# Designing a nanobody against a DRTGG domain-containing protein

Target, a DRTGG domain-containing protein from Erysipelotrichaceae (possibly a single domain of it): MKLKQLLQLIDGTALTPYDENQEFNYVFASDLMSDVLALVQKDSDQTVLVTGLCNAQSLRTADMLDIGTVLYVRDKHVSDEDLQLAESMGLTLLATRCTMYETCGLLYGHGLKPVEKA

Starting nanobody, numbered sequentially along the chain: QVQLVESGGGLVQAGGSLRLSCAASGSSISLYKVGWYRQAPGKQRDFLAVIDREGYPMYADSVKGRFTISRDNAKNTAYLQMNSLKVEDTAVYYCAAGSRLFLGEPYWGQGTQVTVSS

A model of the two together, with the target as the first chain:
């Protein structure tokens, strides 16, 4: 799924510069960054991290794991400091007004898969 | 290309400590993120810890507070200090290294056995 299609599907917006042709095959959705760290062990560049945890911890976790794209649910506001941090890390930040379950349901229903075990 | 060899495994009583080493050859370990993993018989390989090239560590919840990952680039070696060992920590322990550790196939060591007795 291309980023442009993903944004249209979830009625989302990009908070940072983005490549609309970036492709994804996987989603990992969690508010617990220790689970993200433990379970996203491969193909992280093809994975969208879906979270309600809108702070530097989610950004640092994504950066450590080479997850290039973070999607914040429920219209979370990203601070200017966190936007600057994301840009310094080369991260793409997206937002949607959808809830976690709605977001996961839409993405799963349109062909994005759970992360595979390493 | 880098080759990794784990050492420091063995038999230890519950509550004891071990320090594992991951010695690199063929390339400088300074080029890589380094991760530690373990696999018990009949189980999937579990993530334990990762350290980036700058020395920033992150841990799985199961070992946080008991295990410490570190690196010594001058010795071309990474370490896993394991304290307060439990019988459930019994496994083969592996180090892995990669510049983009979570995007593709990392370089793996052969593993070292850790056995914790009650």
């Amino acid at each position: 799924m291309k980023l442009k299609q993903l944004l249209q599907l979830i009625d989302g917006t990009a908070l940072t510069p983005y490549d609309e042709n970036q492709e994804f095959n996987y989603v990992f959705a969690s508010d617990l960054m220790s689970d993200v760290l433990a379970l996203v062990q491969k193909d992280s560049d093809q994975t969208v991290l879906v979270t309600g945890l809108c702070n530097a911890q989610s950004l640092r976790t994504a950066d450590m794991l080479d997850i290039g794209t973070v999607l914040y649910v429920r219209d979370k506001h990203v601070s200017d400091e966190d936007l600057q941090l994301a840009e310094s890390m080369g991260l793409t930040l997206l937002a949607t007004r959808c809830t976690m379950y709605e977001t996961c349901g839409l993405l799963y229903g349109h062909g994005l898969k759970p992360v595979e075990k390493a | 290309q880098v080759q990794l060899v784990e050492s420091g495994g063995g038999l230890v009583q519950a509550g004891g400590s071990l320090r594992l080493s991951c010695a690199a050859s063929g390339s400088s370990i300074s080029l890589y993120k380094v991760g530690w993993y373990r696999q018990a018989p009949g189980k999937q390989r579990d993530f334990l810890a990762v350290i980036d090239r700058e020395g920033y560590p992150m841990y799985a919840d199961s070992v946080k507070g008991r295990f410490t990952i570190s690196r010594d680039n001058a010795k071309n070696t990474a370490y896993l200090q394991m304290n307060s060992l439990k019988v459930e920590d019994t496994a083969v322990y592996y180090c892995a290294a990669g510049s983009r550790l979570f995007l593709g196939e990392p370089y793996w060591g052969q593993g070292t056995q850790v056995t914790v007795s009650s």

All structures and binding outcomes here are computational estimates, and none has been measured.

## 1. What does Lys33Arg do in the binder's CDR1?

Lys33 forms a salt bridge with the target's Asp66 and a hydrogen bond to its Met64 backbone. The variant is predicted to bind far worse than the starting design, which remains the baseline. Arginine keeps the bridge, rests against Met64 and shifts the hydrogen bond to the target's Asp63 backbone. These contacts do not explain so large a loss.

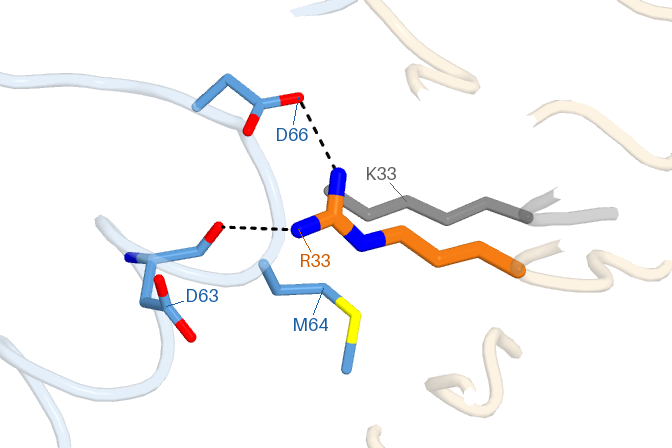
Lys33Arg, with the old side chain gray, the new one orange, and target residues Asp63, Met64 and Asp66 blue. Here and below, any dashes link polar atoms that lie close in one sampled model; some don't hold up in repeat predictions, and the text doesn't count them.

## 2. How do Tyr56Ile and Phe102Leu fare together?

Tyr56, in CDR2, only grazes target Met64. Phe102, in CDR3, lies against target Gln41, Met64 and Leu65, while its backbone hydrogen-bonds to Asp43 and Ser44. The pair brings a large predicted loss and is dropped. The complex cannot be modelled reliably, and neither replacement can be blamed individually.

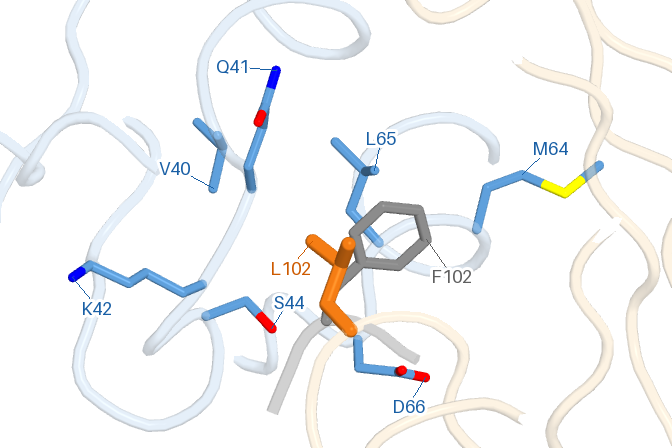
Phe102Leu, with target residues including Gln41, Met64 and Leu65.

## 3. What follows from Val50Lys?

Val50, in CDR2, sits against target Met64. Predicted binding is far worse, so valine stays. No dependable binding arrangement emerges, perhaps because a long, charged side chain is costly to bury against methionine.

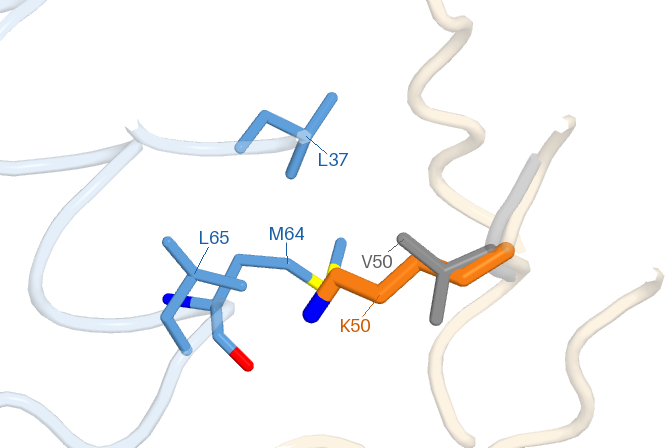
Val50Lys, laid onto the baseline's pose, with target Leu37, Met64 and Leu65.

## 4. How does Leu103Arg affect CDR3?

Leu103 touches the target's Ser44, Asp45 and Asp66. The result is a large predicted loss, leaving the baseline unchanged. Arginine makes a salt bridge with Asp45, and the backbones of binder Leu101 and Phe102 gain hydrogen bonds to Asp66. However, binder Tyr37 loses its hydrogen bond to target Gln41, so the charge pair may come at the expense of fit elsewhere.

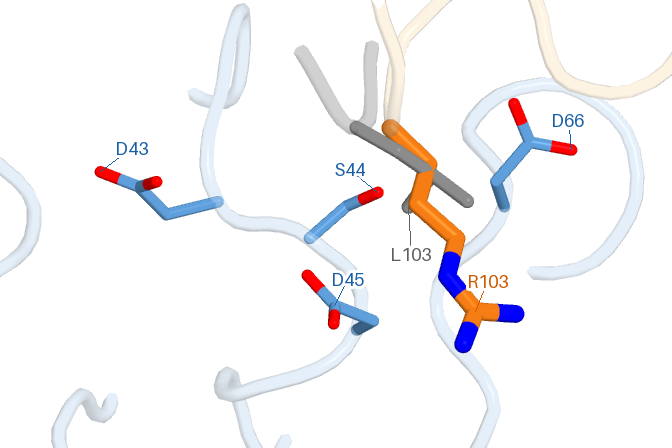
Leu103Arg beside target Asp43, Ser44, Asp45 and Asp66.

## 5. What does Tyr56Leu change?

The binder's Tyr56 makes only glancing contact with target Met64. This variant is predicted to bind better and becomes the baseline. Leucine settles against Met64, although binder Leu103 loses contact with target Ser44. Leucine's nonpolar side chain probably fits the methionine more closely than the tyrosine ring does.

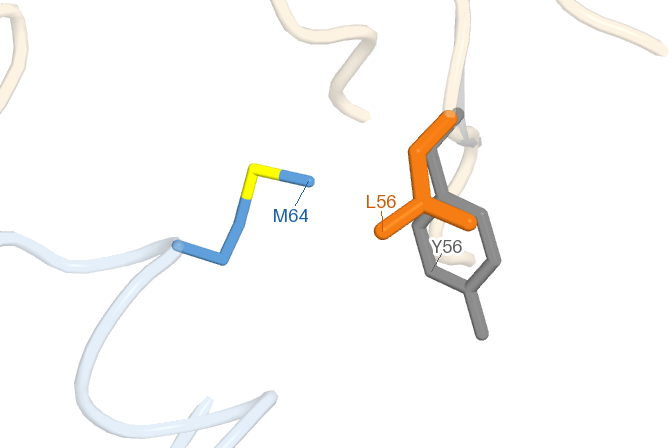
Tyr56Leu beside target Met64.

## 6. What is the effect of Asp52Glu?

Asp52, in CDR2, rests against target Met64. A large predicted loss follows, and aspartate is kept. The nanobody cannot be placed with confidence. Since the charge is unchanged, the extra length may be the problem.

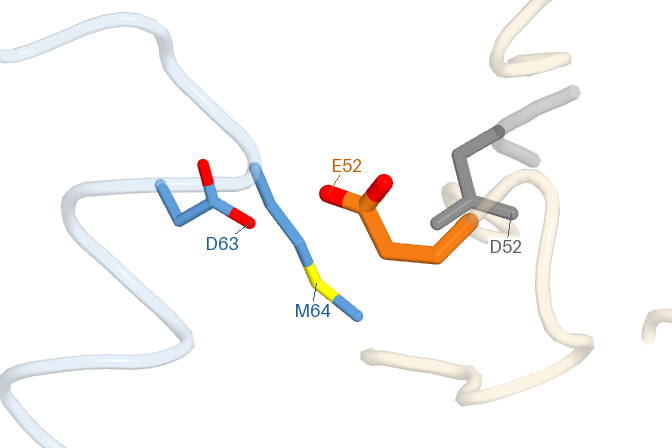
Asp52Glu with target Asp63 and Met64.

## 7. How does Phe102Val compare with the baseline?

The binder's Phe102 contacts target Gln41, Met64 and Leu65, with backbone hydrogen bonds to Asp43 and Ser44. The variant is predicted to bind far worse and is set aside. Valine touches target Gln41, Lys42 and Leu65 and bonds through its backbone to Asp66, but loses Met64, Asp43 and Ser44. Despite some new contacts nearby, binder Tyr37 parts from Gln41 and binder Lys33 loses its hydrogen bond to Met64. The phenyl ring likely helps seat the wider interface.

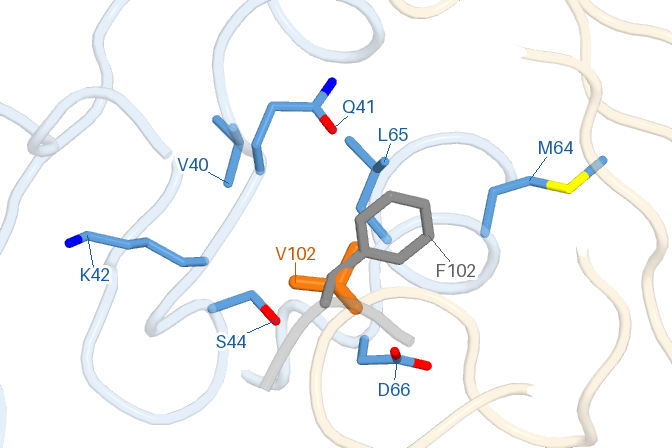
Phe102Val, with target residues including Gln41, Lys42, Met64 and Leu65.

## 8. What happens with Leu56Asp?

The binder's Leu56 lies against target Met64. Aspartate gives a large predicted loss, so leucine remains. The binding arrangement becomes uncertain, plausibly because a short, charged group cannot supply leucine's nonpolar contact.

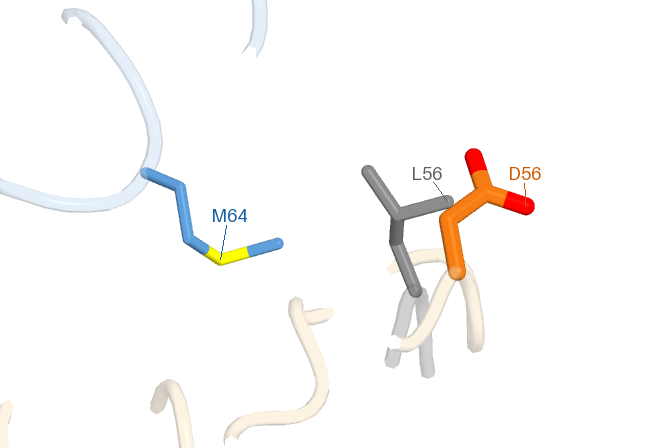
Leu56Asp beside target Met64.

## 9. What comes of combining Met58Ile and Phe102Leu?

Met58, in CDR2, spans target Leu37, Arg60, Thr61 and Met64, while binder Phe102 nestles among target Gln41, Met64 and Leu65. The combination is predicted to bind far worse and is discarded. It yields no reliable complex. Phe102Leu also appears in variant 2, which makes it a suspect, but it is never tested alone.

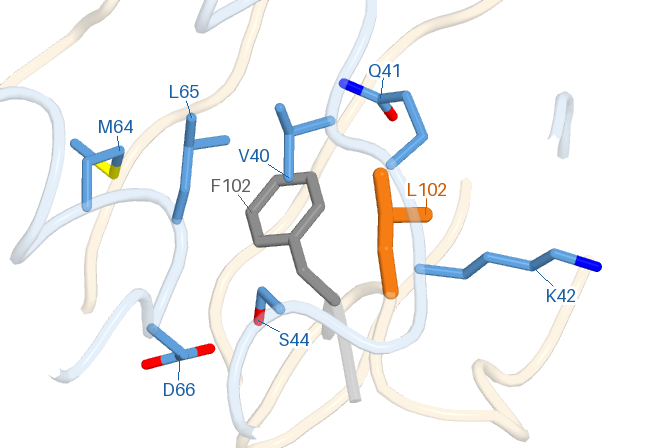
Phe102Leu, laid onto the baseline's pose, with target residues including Gln41, Met64 and Leu65.

## 10. How does Lys33Met fare?

The binder's Lys33 pairs with target Asp66 and hydrogen-bonds to the Met64 backbone. The predicted loss is large, and lysine stays. No trustworthy complex is modelled, but methionine has neither a charge nor a side-chain hydrogen-bond donor. Taken with the arginine result, this suggests that both lysine's charge and its shape matter.

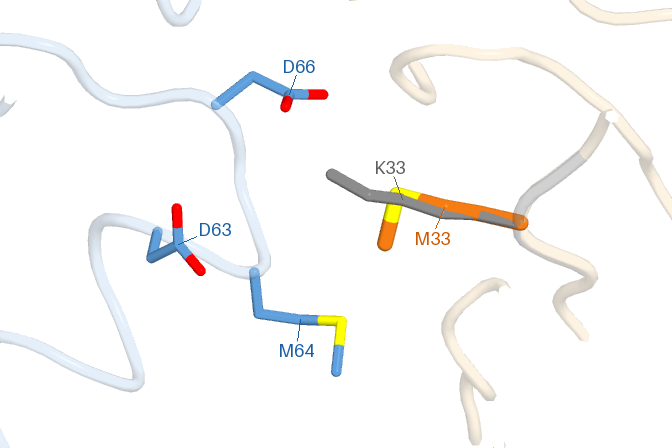
Lys33Met, laid onto the baseline's pose, with target Asp63, Met64 and Asp66.

## 11. What does Leu101His do?

Leu101, in CDR3, just brushes target Asp66. With histidine the nanobody is predicted to bind far worse, so the baseline stands. Its placement is uncertain, and leucine's faint contact does not explain why. An effect on loop shape is possible.

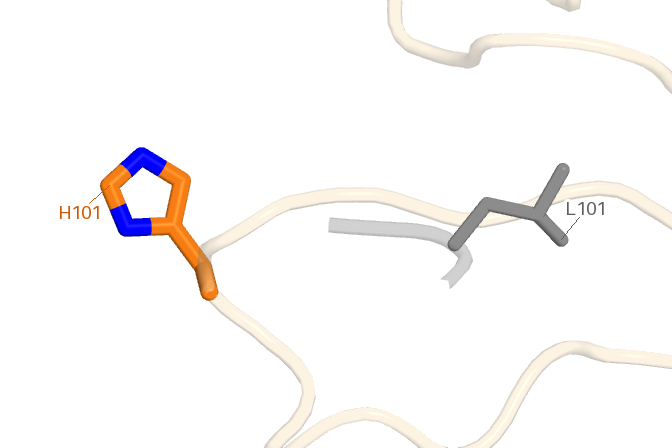
Leu101His, laid onto the baseline's pose, with no target residue near enough to draw.

## 12. How do Ser99Glu and Leu103Asp act together?

In CDR3, Ser99 has no consistent target contact, and Leu103 touches target Asp45 and Asp66. The pair gives a predicted gain, and both replacements enter the baseline. Glu99 skims Asp66, while Asp103 contacts target Ser44 and Asp45, close to the like charges of Asp45 and Asp66. Binder Arg100 gains a hydrogen bond to the Asp66 backbone. A better-seated loop may outweigh the repulsion, but neither replacement can be credited alone.

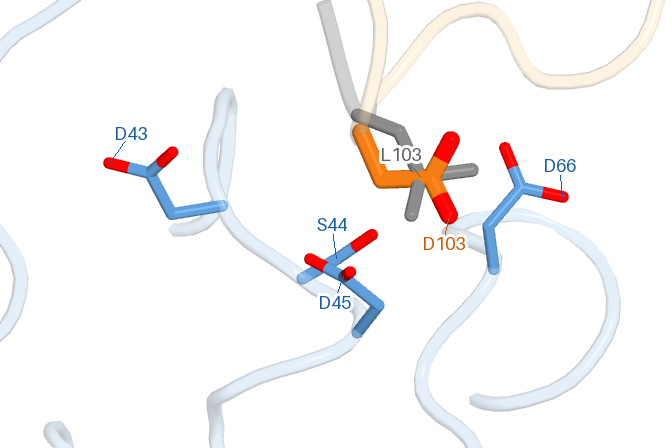
Leu103Asp beside target Asp43, Ser44, Asp45 and Asp66.

## 13. What results from Phe102Trp?

The binder's Phe102 sits among target Gln41, Met64 and Leu65, and its backbone now bonds to Asp66 as well as Asp43 and Ser44. Tryptophan causes a large predicted loss and is not kept. No convincing complex emerges. Given the valine result, the site probably needs a side chain close to phenylalanine in size and shape.

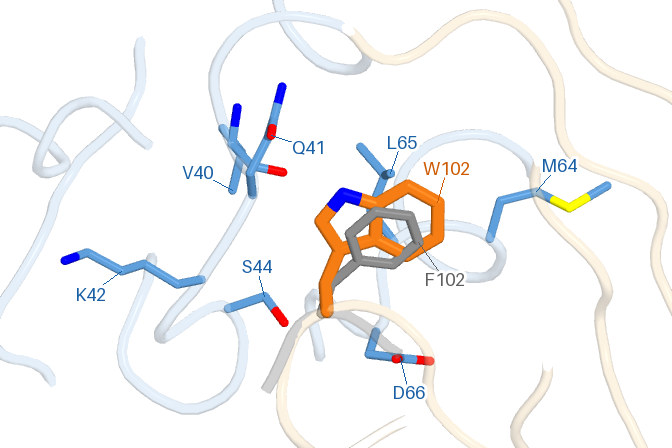
Phe102Trp, with target residues including Gln41, Met64 and Leu65.

## 14. What happens with Asp103Gly?

The binder's Asp103 touches target Ser44 and Asp45, with its charge near Asp45 and Asp66. Predicted to bind better, this variant takes over as the baseline. Glycine's backbone hydrogen-bonds to Ser44, and binder Tyr37 again rests against target Gln41. Removing both negative charge and bulk likely lets the loop settle beside this acidic patch.

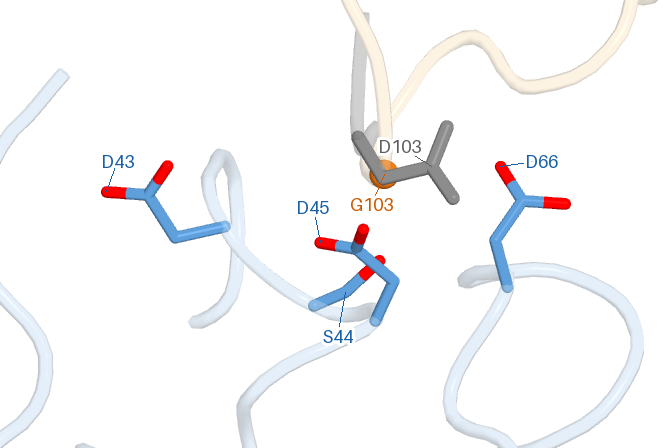
Asp103Gly beside target Asp43, Ser44, Asp45 and Asp66.

## 15. How does Asp52Ile affect CDR2?

Asp52 contacts target Met64. The outcome is a large predicted loss, and aspartate stays. The complex is too uncertain to read contacts from. Since glutamate also loses, the position seems to favor a short, polar side chain despite the neighboring methionine.

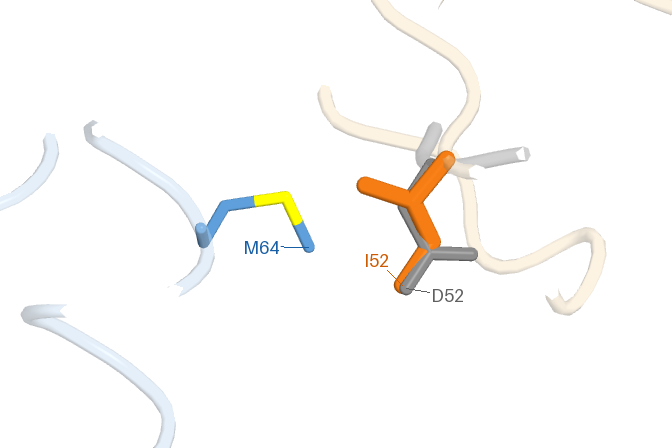
Asp52Ile beside target Met64.

## 16. What do Phe102Arg and Gly103Arg do together?

The binder's Phe102 lies against target Gln41, Met64 and Leu65, and both it and Gly103 make backbone hydrogen bonds to target Ser44. This variant is predicted to bind far worse, so the baseline holds. It cannot be positioned reliably. Other replacements of Phe102 lose on their own, as does Leu103Arg, so either change could contribute.

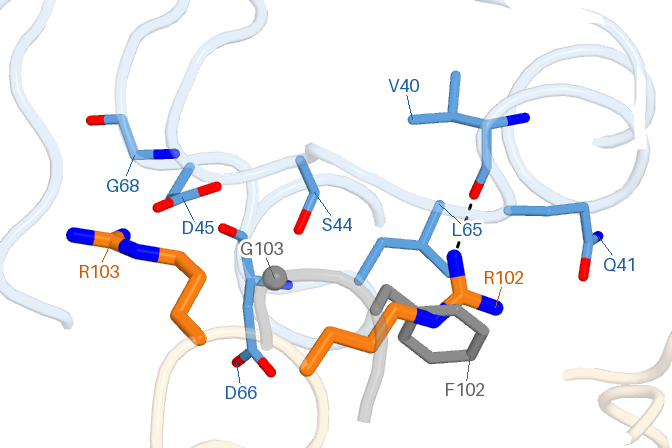
Phe102Arg and Gly103Arg, with target residues including Gln41, Ser44, Asp45, Leu65 and Asp66.

## What does this target want from a binder?

The best design is variant 14, which carries Tyr56Leu, Ser99Glu and Leu103Gly and is predicted to bind far better than the start.

Its sequence: QVQLVESGGGLVQAGGSLRLSCAASGSSISLYKVGWYRQAPGKQRDFLAVIDREGLPMYADSVKGRFTISRDNAKNTAYLQMNSLKVEDTAVYYCAAGERLFGGEPYWGQGTQVTVSS

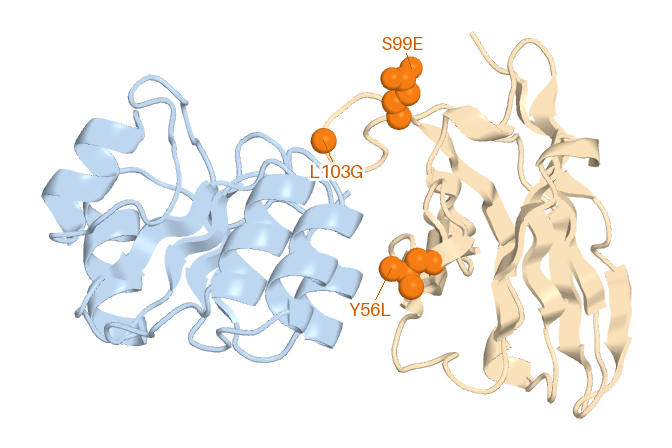
The final complex, with the target pale blue, the binder pale orange, and side chains that differ from the start as orange spheres.

The predictions favor a close, largely nonpolar fit around target Met64, supplied by binder Val50, Leu56, Met58 and Phe102, with the short Asp52 alongside. They prefer lysine at binder position 33 to pair with target Asp66. In CDR3 they favor Leu101, Phe102 and Gly103, which meet the target's acidic loops through backbone hydrogen bonds. Glu99 is retained, but its own contribution is unknown.

The modelled interface also draws on the binder's framework: Tyr37 meets target Gln41, Phe47 covers target Leu37, Ala38 and Gln41, Gln44 touches target Lys117, and Asp61 bonds to target Ser34. No variant tests these positions.

The predictions argue against adding charge at binder position 50 or 56, resizing Phe102, or placing arginine at 103 simply because the target is acidic there. Even the conservative Lys33Arg and Asp52Glu bring large predicted losses, so shape appears to matter as well as charge.